# Reading a nanobody's interface with a NUDIX hydrolase

## The starting design

The starting design is a 118-residue nanobody (VHH) set against a bacterial NUDIX hydrolase. Every complex described here is a computer model, so the binding outcomes are predictions and not measurements.

Target sequence: MQPYQESLFPVSIKGIVQISDKILLLKNEREEWELPGGKLEKGETPEECLIREMYEETQIASSVQGIIDAWLYRIGAKEILIVTYLMKVEPASSQTIKVSHEHKEIGMFSLNEIAELNMPMGYKTSIGRAVGRVINPV

Starting nanobody: EVQLQASGGGLVQPGGSLRLSCAASGITVSKAVMSWYRQAPGKQREVVATIFGLGKTKYQDSVEGRFTISRDMAKNTVYLQMNSLKPEDTAVYFCNAITPTVISLNYWGQGTQVTVSS

In silico complex, binder last:
Amino acid sequence: MQPYQESLFPVSIKGIVQISDKILLLKNEREEWELPGGKLEKGETPEECLIREMYEETQIASSVQGIIDAWLYRIGAKEILIVTYLMKVEPASSQTIKVSHEHKEIGMFSLNEIAELNMPMGYKTSIGRAVGRVINPV
Amino acid sequence: EVQLQASGGGLVQPGGSLRLSCAASGITVSKAVMSWYRQAPGKQREVVATIFGLGKTKYQDSVEGRFTISRDMAKNTVYLQMNSLKPEDTAVYFCNAITPTVISLNYWGQGTQVTVSS
């Protein structure tokens, strides 16, 4: 009799927001840049999760414009499924972008700047797919 | 066809209260991200309050504790209860619905004017 064990993966829903040819990124506790988004909560759809997480992290109202990709992010002993969406900023006049309690710094970067950022290649690949360009790290 | 009918605006004195209503048709309010926005003269439109499909709510800092977003499933209607109104709350208020689908659809209601002045 062989025991059966399920393989379970955390799921993180990430969004690509482009404003004036720049991409919105957050800096995490590991001093790496990442796409906005977060952990899928029970009972949410991935799309609702992303709209909520964008609001919570940046105070930006947004809507989903399509799926870009999915990839497995390995960090230490963890394996996390990343699902990436293209997002559209909804009208958000005079808003000051706010960093969530999770200690994230906010930045807006051109594609050339993104190539040089301390950021996992998977995010750079997703951004390239969203804008139709290959992003080569220097 | 989706329609959002906003109502309940008016003239009120500082410290007063109003309740805005947004009657929806063509969507179910519990299956959309429902928001109230406002636009003051000479300013850009800003989100004031949001209620998500599972009932979680979020508020702009300047209105938290004074405004409450809610919904009535039987009437398919979203409300904004506005208490302790201040002159800076004067704006046109808009109801908004975003479908949380792979390609979101974004719907706007007509504005309703709220004026807070003595």
């Amino acid at each position: 009799m062989q025991p059966y064990q399920e393989s379970l993966f955390p799921v993180s829903i990430k969004g690509i927001v482009q404003i004036s040819d720049k991409i919105l990124l957050l800096k995490n506790e590991r001093e790496e840049w990442e796409l906005p988004g977060g952990k899928l909560e029970k009972g949410e759809t991935p799309e609702e999760c992303l709209i909520r997480e964008m609001y919570e992290e940046t105070q930006i109202a947004s809507s989903v414009q399509g799926i870009i990709d999915a990839w497995l992010y390995r960090i230490g002993a963890k394996e996390i499924l990343i699902v990436t969406y293209l997002m559209k900023v909804e009208p958000a006049s005079s808003q000051t972008i706010k960093v969530s309690h999770e200690h994230k710094e906010i930045g807006m970067f051109s594609l050339n700047e993104i190539a040089e950022l301390n950021m996992p290649m998977g995010y750079k690949t997703s951004i390239g797919r969203a804008v139709g360009r290959v992003i080569n790290p220097v | 066809e989706v329609q959002l009918q906003a109502s309940g605006g008016g003239l009120v004195q500082p410290g007063g209260s109003l309740r805005l209503s947004c009657a929806a048709s063509g969507i179910t309010v519990s299956k959309a991200v429902m928001s109230w926005y406002r636009q003051a003269p000479g300013k850009q439109r800003e989100v004031v309050a949001t209620i998500f499909g599972l009932g979680k709510t979020k508020y702009q800092d300047s209105v938290e504790g004074r405004f409450t977003i809610s919904r009535d499933m039987a009437k398919n209607t979203v409300y904004l209860q506005m208490n302790s109104l201040k002159p800076e709350d004067t704006a046109v208020y808009f109801c908004n619905a975003i479908t949380p689908t792979v390609i979101s659809l974004n719907y706007w209601g007509q504005g309703t004017q709220v004026t807070v002045s003595s």

Numbering runs sequentially along each chain and follows no antibody scheme. The nanobody's CDR2 loop lies against a target helix bearing Glu48, Ile51, Arg52, Tyr55 and Glu56, and reaches the neighboring target loop at Gly43. CDR3 touches the same helix and runs along the target strand from Ser63 to Gly66.

Each design makes swaps in the best nanobody so far, called the parent, and is compared with it. Swapped residues always belong to the nanobody.

## Between the target's helix and strand

Design 1 combines Gly53Arg, Tyr59Leu and Ile98Thr. Gly53 hydrogen-bonds through its backbone to target Glu48, Tyr59 grazes target Tyr55, and Ile98 rests on target Ser63 and Glu90. How does the trio fare?

Prediction: The modelled interaction gets stronger, and this design becomes the parent. Arg53 keeps the backbone bond, adds a salt bridge to target Glu48 and hydrogen-bonds to the backbone of target Gly43. Leu59 and Thr98 touch only lightly. A positive charge beside an acidic patch is a plausible cause, though no swap is tested alone.

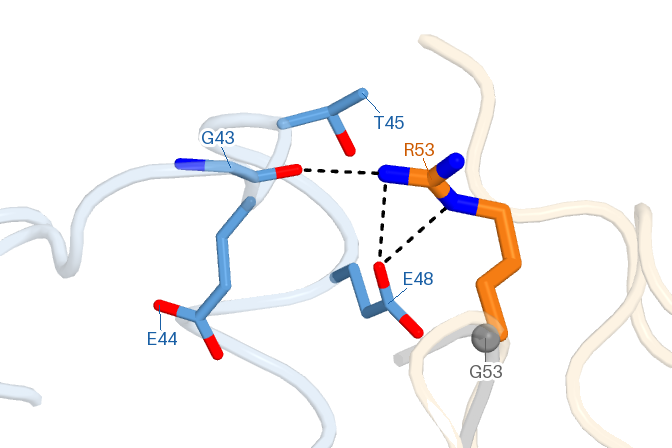
Gly53Arg near target Gly43, Glu44, Thr45 and Glu48, with the old side chain gray, the new one orange and target residues blue. Each close-up shows one of several predicted models, with close polar atoms joined by dashes; the text follows the consensus of the predictions, so the two can differ.

Design 2 makes only Val102Gly. Val102 sits against target Gly66, and their backbones hydrogen-bond. What follows from removing the side chain?

Prediction: Predicted affinity rises, making this the new parent. The backbone of Gly102 bonds to target Glu47 instead, while nanobody Pro100 and Thr101 gain contact with target Thr45. Glycine's small size and flexibility probably let CDR3 settle against the start of the helix.

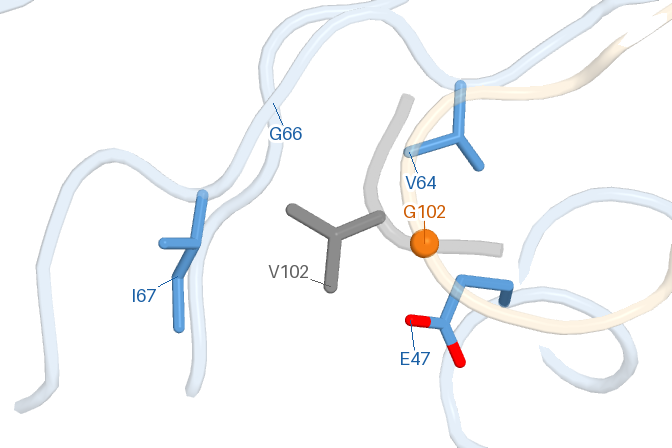
Val102Gly with target Glu47, Val64, Gly66 and Ile67.

Design 3 carries Arg53Gly, Leu59Tyr and Gly102Val. Arg53 engages target Gly43 and Glu48, Leu59 brushes target Tyr55 and Gln59, and Gly102 bonds to target Glu47. What do the original residues do here?

Prediction: Predicted affinity falls sharply, so the parent stays. Val102 returns to target Gly66, and position 53 keeps only its backbone bond. The loss agrees with the earlier designs but cannot be divided among the swaps.

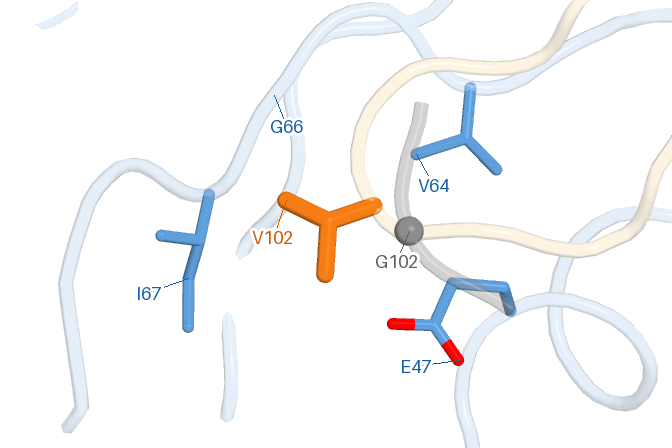
Gly102Val beside target Glu47, Val64, Gly66 and Ile67.

Design 4 joins Phe52Ile, Arg53Gly and Ser104Asn. Phe52 lies on target Ile51 and Arg52, and Arg53 pairs with target Glu48. Ser104 hydrogen-bonds to the backbone of target Val64 through both its backbone and its hydroxyl. Which way does the model move?

Prediction: These swaps are predicted to impair binding severely. No reliable pose emerges, so new contacts cannot be read. Losing a ring, a charge and a hydroxyl together may disturb both loops.

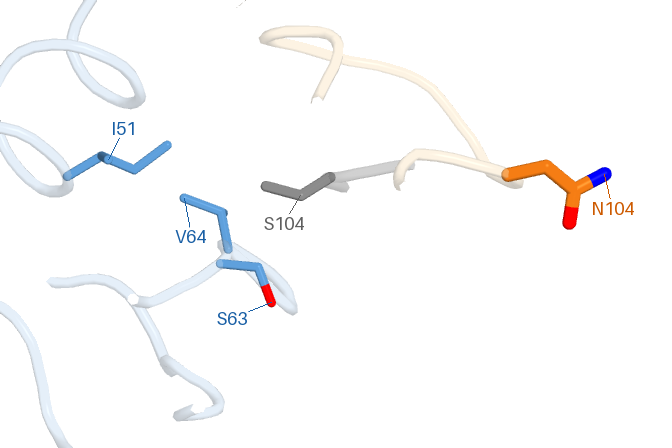
Ser104Asn, laid onto the parent's pose, with target Ile51, Ser63 and Val64.

Design 5 pairs Phe52Tyr with Lys58Gln. Phe52 covers target Ile51 and Arg52, while Lys58 lies along target Arg52 and Tyr55 and forms a salt bridge with target Glu56. What is the net effect?

Prediction: The pair is predicted to improve binding and is carried forward in a new parent. Tyr52 rests on target Glu48 and Arg52. Gln58 hydrogen-bonds to the backbone of target Arg52, and nanobody Lys56 takes over the bridge to target Glu56. A neutral amide may suit the arginine's surroundings better than lysine, and tyrosine may suit this charged surface, but their shares are unknown.

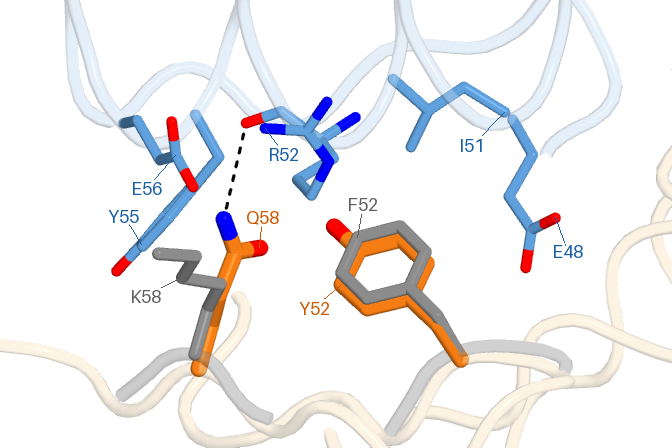
Lys58Gln and Phe52Tyr against target Glu48, Ile51, Arg52, Tyr55 and Glu56.

## Around the start of the helix

Design 6 introduces Pro100Gln and Gly102Ala. The old residues use their backbones to bond to target Thr45 and Glu47, respectively. Do their side chains matter?

Prediction: The modelled interaction gets much weaker, with no dependable pose, and Design 5 remains the parent. Proline restricts a backbone and glycine frees it, so either replacement could alter the turn that presents these bonds.

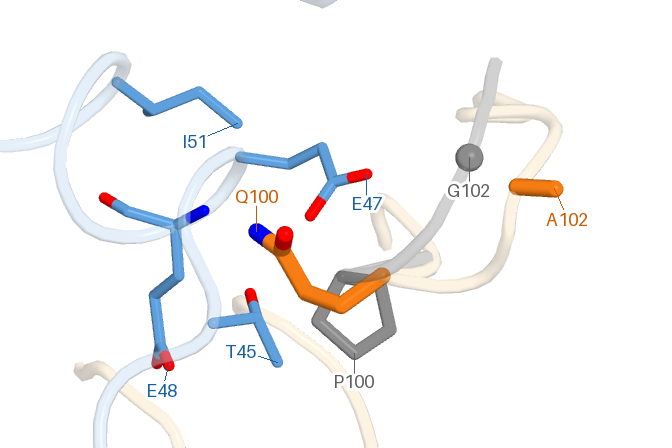
Gly102Ala and Pro100Gln, laid onto the parent's pose, with target Thr45, Glu47, Glu48 and Ile51.

Design 7 makes Leu54Phe, Lys56Arg and Leu59Ile. Leu54 touches target Gly43, Lys56 bridges to target Glu56 while lying near target Arg52, and Leu59 skims target Tyr55. How are chemically similar residues received?

Prediction: Predicted affinity drops steeply, and the nanobody has no clear placement. Larger groups at 54 and 56 might crowd CDR2, but no contacts are available to confirm this.

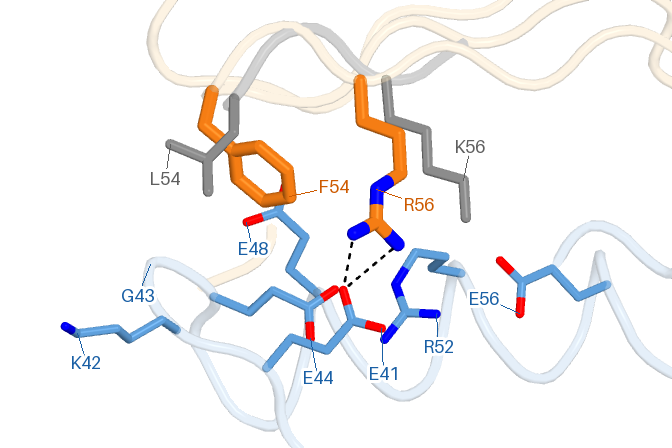
Lys56Arg and Leu54Phe near target Glu41 through Glu44, Glu48, Arg52 and Glu56.

Design 8 combines Tyr52Phe and Gly102Arg. Tyr52 lies on target Glu48 and Arg52, and Gly102 bonds to target Glu47. What happens with a positive charge near that glutamate?

Prediction: The model indicates far weaker binding. Arg102 only grazes target Glu47 and the strand, forming no salt bridge and losing the backbone bond. Phe52 shifts to target Ile51 and Arg52, and nanobody Gln58 loses its hydrogen bond. Earlier parents accommodate Phe52, which makes arginine's bulk the likelier cause, though this is unproven.

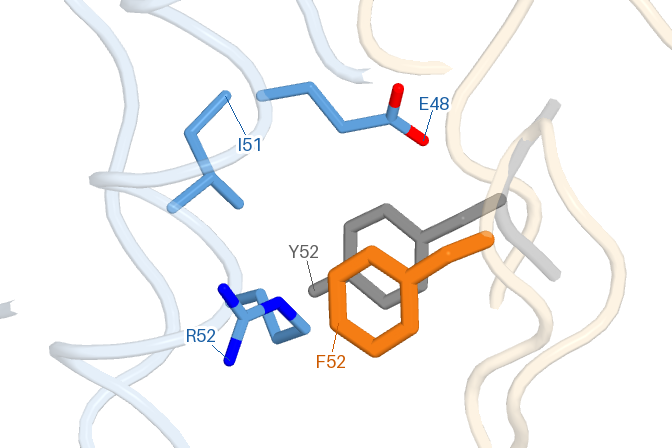
Tyr52Phe with target Glu48, Ile51 and Arg52.

Design 9 brings together Tyr52Ser, Pro100Ala and Ser104Ala. The old residues meet target Glu48 and Arg52, target Thr45, and target Ser63 and Val64, respectively. What do smaller side chains achieve?

Prediction: A large fall in predicted affinity follows, without a trustworthy pose. The design gives up aromatic packing, proline's rigidity and serine's hydroxyl, any of which could matter.

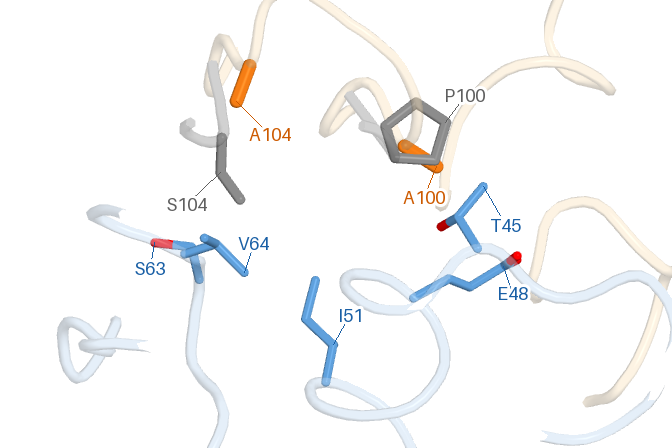
Ser104Ala and Pro100Ala, laid onto the parent's pose, near target Thr45, Glu48, Ile51, Ser63 and Val64.

## The strand edge and the CDR2 tip

Design 10 makes Gly102Ile, Ile103Arg and Ser104Asn. In the parent, this stretch contacts target Glu47, Gln65 and Val64 in turn. How does the rewritten segment compare?

Prediction: It is predicted to impair binding greatly, and its position is uncertain. Every side chain grows, perhaps holding CDR3 away from the strand.

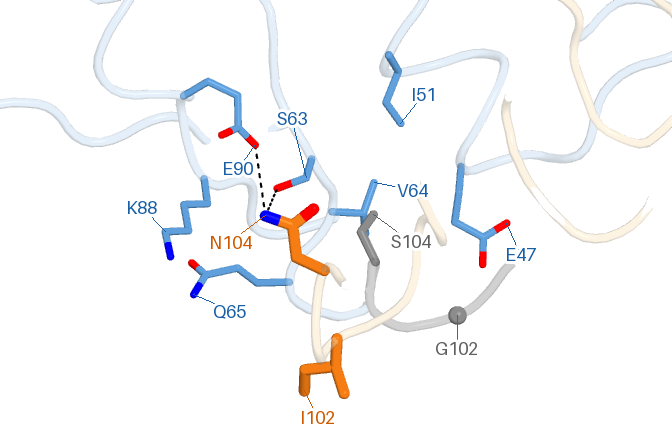
Ser104Asn and Gly102Ile with target Glu47, Ile51, Ser63 through Gln65, Lys88 and Glu90.

Design 11 carries Arg53Met, Leu54Gly and Lys56Arg. Arg53 pairs with target Glu48, Leu54 leans on target Gly43, and Lys56 pairs with target Glu56. What is the result for this version of CDR2?

Prediction: The modelled interaction weakens markedly and yields no convincing pose. Methionine cannot form arginine's salt bridge and glycine has no side chain to pack, so the tip may lose its hold.

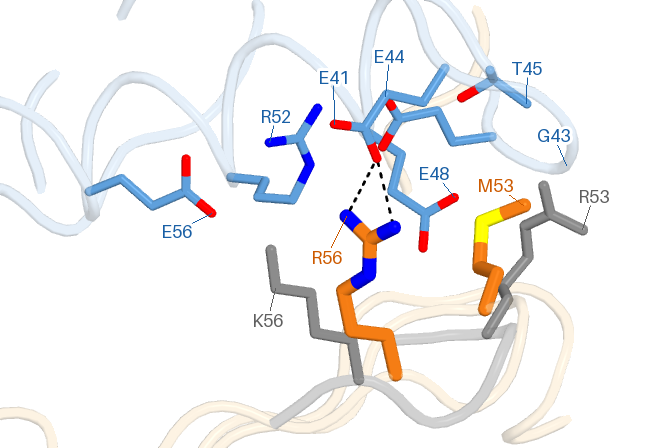
Lys56Arg and Arg53Met among target Glu41, Gly43 through Thr45, Glu48, Arg52 and Glu56.

Design 12 makes the single swap Ile103Trp. Ile103 rests against target Gln65. What does a larger hydrophobic surface do?

Prediction: Predicted affinity falls a long way, and no pose can be trusted. This swap alone is responsible. The ring may be too bulky, or the loop may need isoleucine's branching near the backbone, which favors an extended shape.

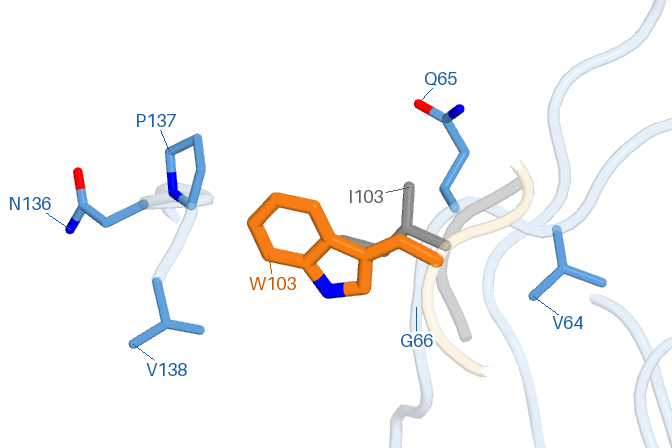
Ile103Trp near target Val64 through Gly66 and Asn136 through Val138.

Design 13 pairs Gly102His with Ser104Ile. Gly102 bonds to target Glu47, and Ser104 to the backbone of target Val64. How does the pair perform?

Prediction: Much weaker binding is expected, with the placement unresolved. Histidine may crowd the turn, while isoleucine adds bulk and has no hydroxyl to offer.

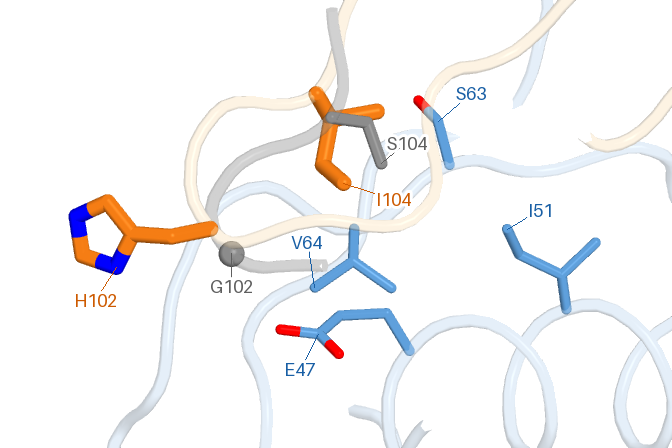
Ser104Ile and Gly102His with target Glu47, Ile51, Ser63 and Val64.

Design 14 changes only Ser104Gln. Ser104 nestles against target Ser63 and bonds to target Val64. What does another polar residue do in its place?

Prediction: This swap by itself is predicted to impair binding heavily, leaving no reliable pose. Polarity alone appears insufficient. The site probably needs a short hydrogen-bond donor that lets the backbones stay close.

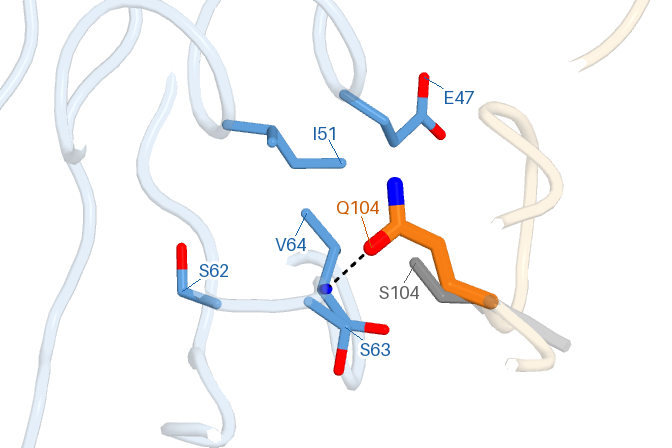
Ser104Gln beside target Glu47, Ile51 and Ser62 through Val64.

Design 15 combines Leu54Phe and Ile103Leu. Leu54 contacts target Gly43, and Ile103 contacts target Gln65. What comes of exchanging one hydrophobic residue for another at each site?

Prediction: The modelled interaction gets far weaker, again without a clear pose. Shape may matter as much as hydrophobicity, but neither swap can be singled out.

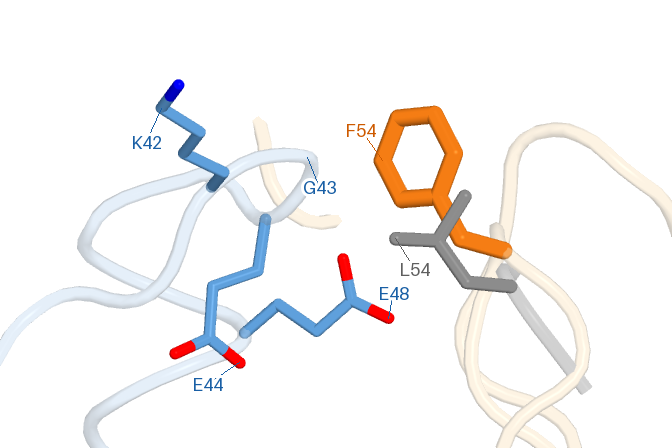
Leu54Phe with target Lys42, Gly43, Glu44 and Glu48.

Design 16 makes Arg53Val and Lys56Tyr. The old residues form salt bridges with target Glu48 and Glu56, respectively. How do neutral side chains compare?

Prediction: Predicted affinity declines sharply, and the model cannot place the nanobody with confidence. Removing both positive charges probably costs CDR2 its match to the helix's glutamates.

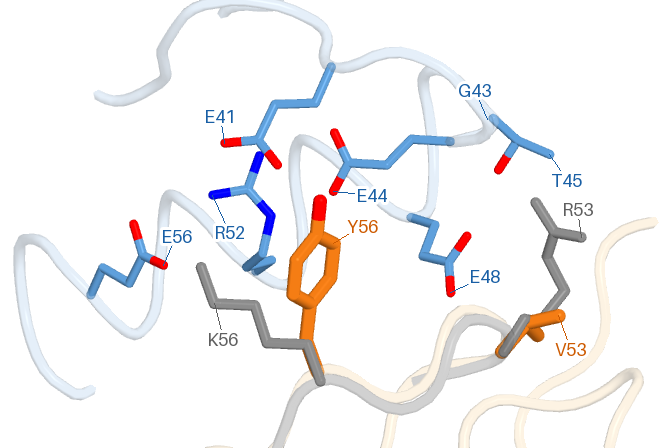
Lys56Tyr and Arg53Val, laid onto the parent's pose, near target Glu41, Gly43 through Thr45, Glu48, Arg52 and Glu56.

Design 17 joins Ser104Val and Asn106Glu. Ser104 hydrogen-bonds to target Val64, and Asn106 to target Glu90. Where does this leave the interface?

Prediction: A severe loss of binding is predicted, with no dependable pose. Valine lacks the hydroxyl, and Glu106 would likely repel target Glu90.

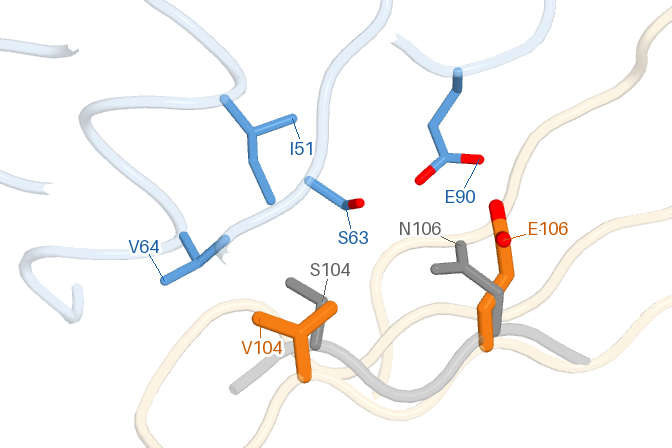
Ser104Val and Asn106Glu, laid onto the parent's pose, with target Ile51, Ser63, Val64 and Glu90.

## The whole interface

Design 5 is the best overall. It carries Phe52Tyr, Gly53Arg, Lys58Gln, Tyr59Leu, Ile98Thr and Val102Gly. Its predicted binding is far stronger than the starting design's, although confidence in the modelled interface is only moderate.

Final nanobody: EVQLQASGGGLVQPGGSLRLSCAASGITVSKAVMSWYRQAPGKQREVVATIYRLGKTQLQDSVEGRFTISRDMAKNTVYLQMNSLKPEDTAVYFCNATTPTGISLNYWGQGTQVTVSS

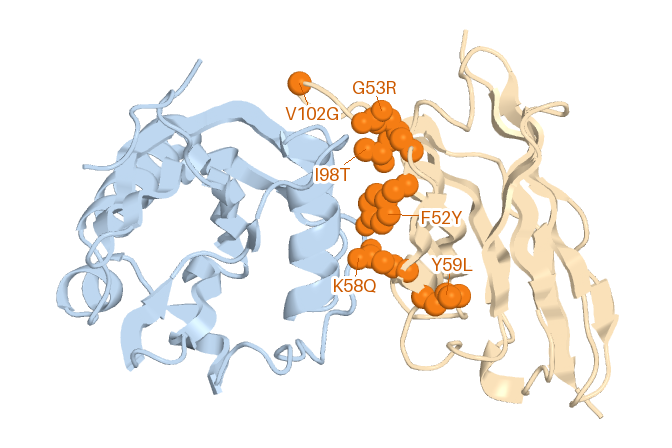
The whole final complex, with the target pale blue, the nanobody pale orange and side chains that differ from the start as orange spheres.

Along the target's helix, the predictions favor an aromatic residue at nanobody position 52, positive charges at 53 and 56 facing target Glu48 and Glu56, and a neutral amide at 58 beside target Arg52. Leu54 covers target Gly43. These preferences come from combined swaps, so each is tentative.

The clearest evidence concerns CDR3, where single swaps favor glycine over valine at 102, isoleucine over tryptophan at 103 and serine over glutamine at 104. The loop appears to need a close backbone fit against target Thr45, Glu47 and Val64, with proline at 100 and a neutral hydrogen-bonding group at 106 for target Glu90.

The predictions argue against adding bulk from 102 through 104, stripping CDR2 of its salt bridges, or placing a negative charge opposite target Glu90.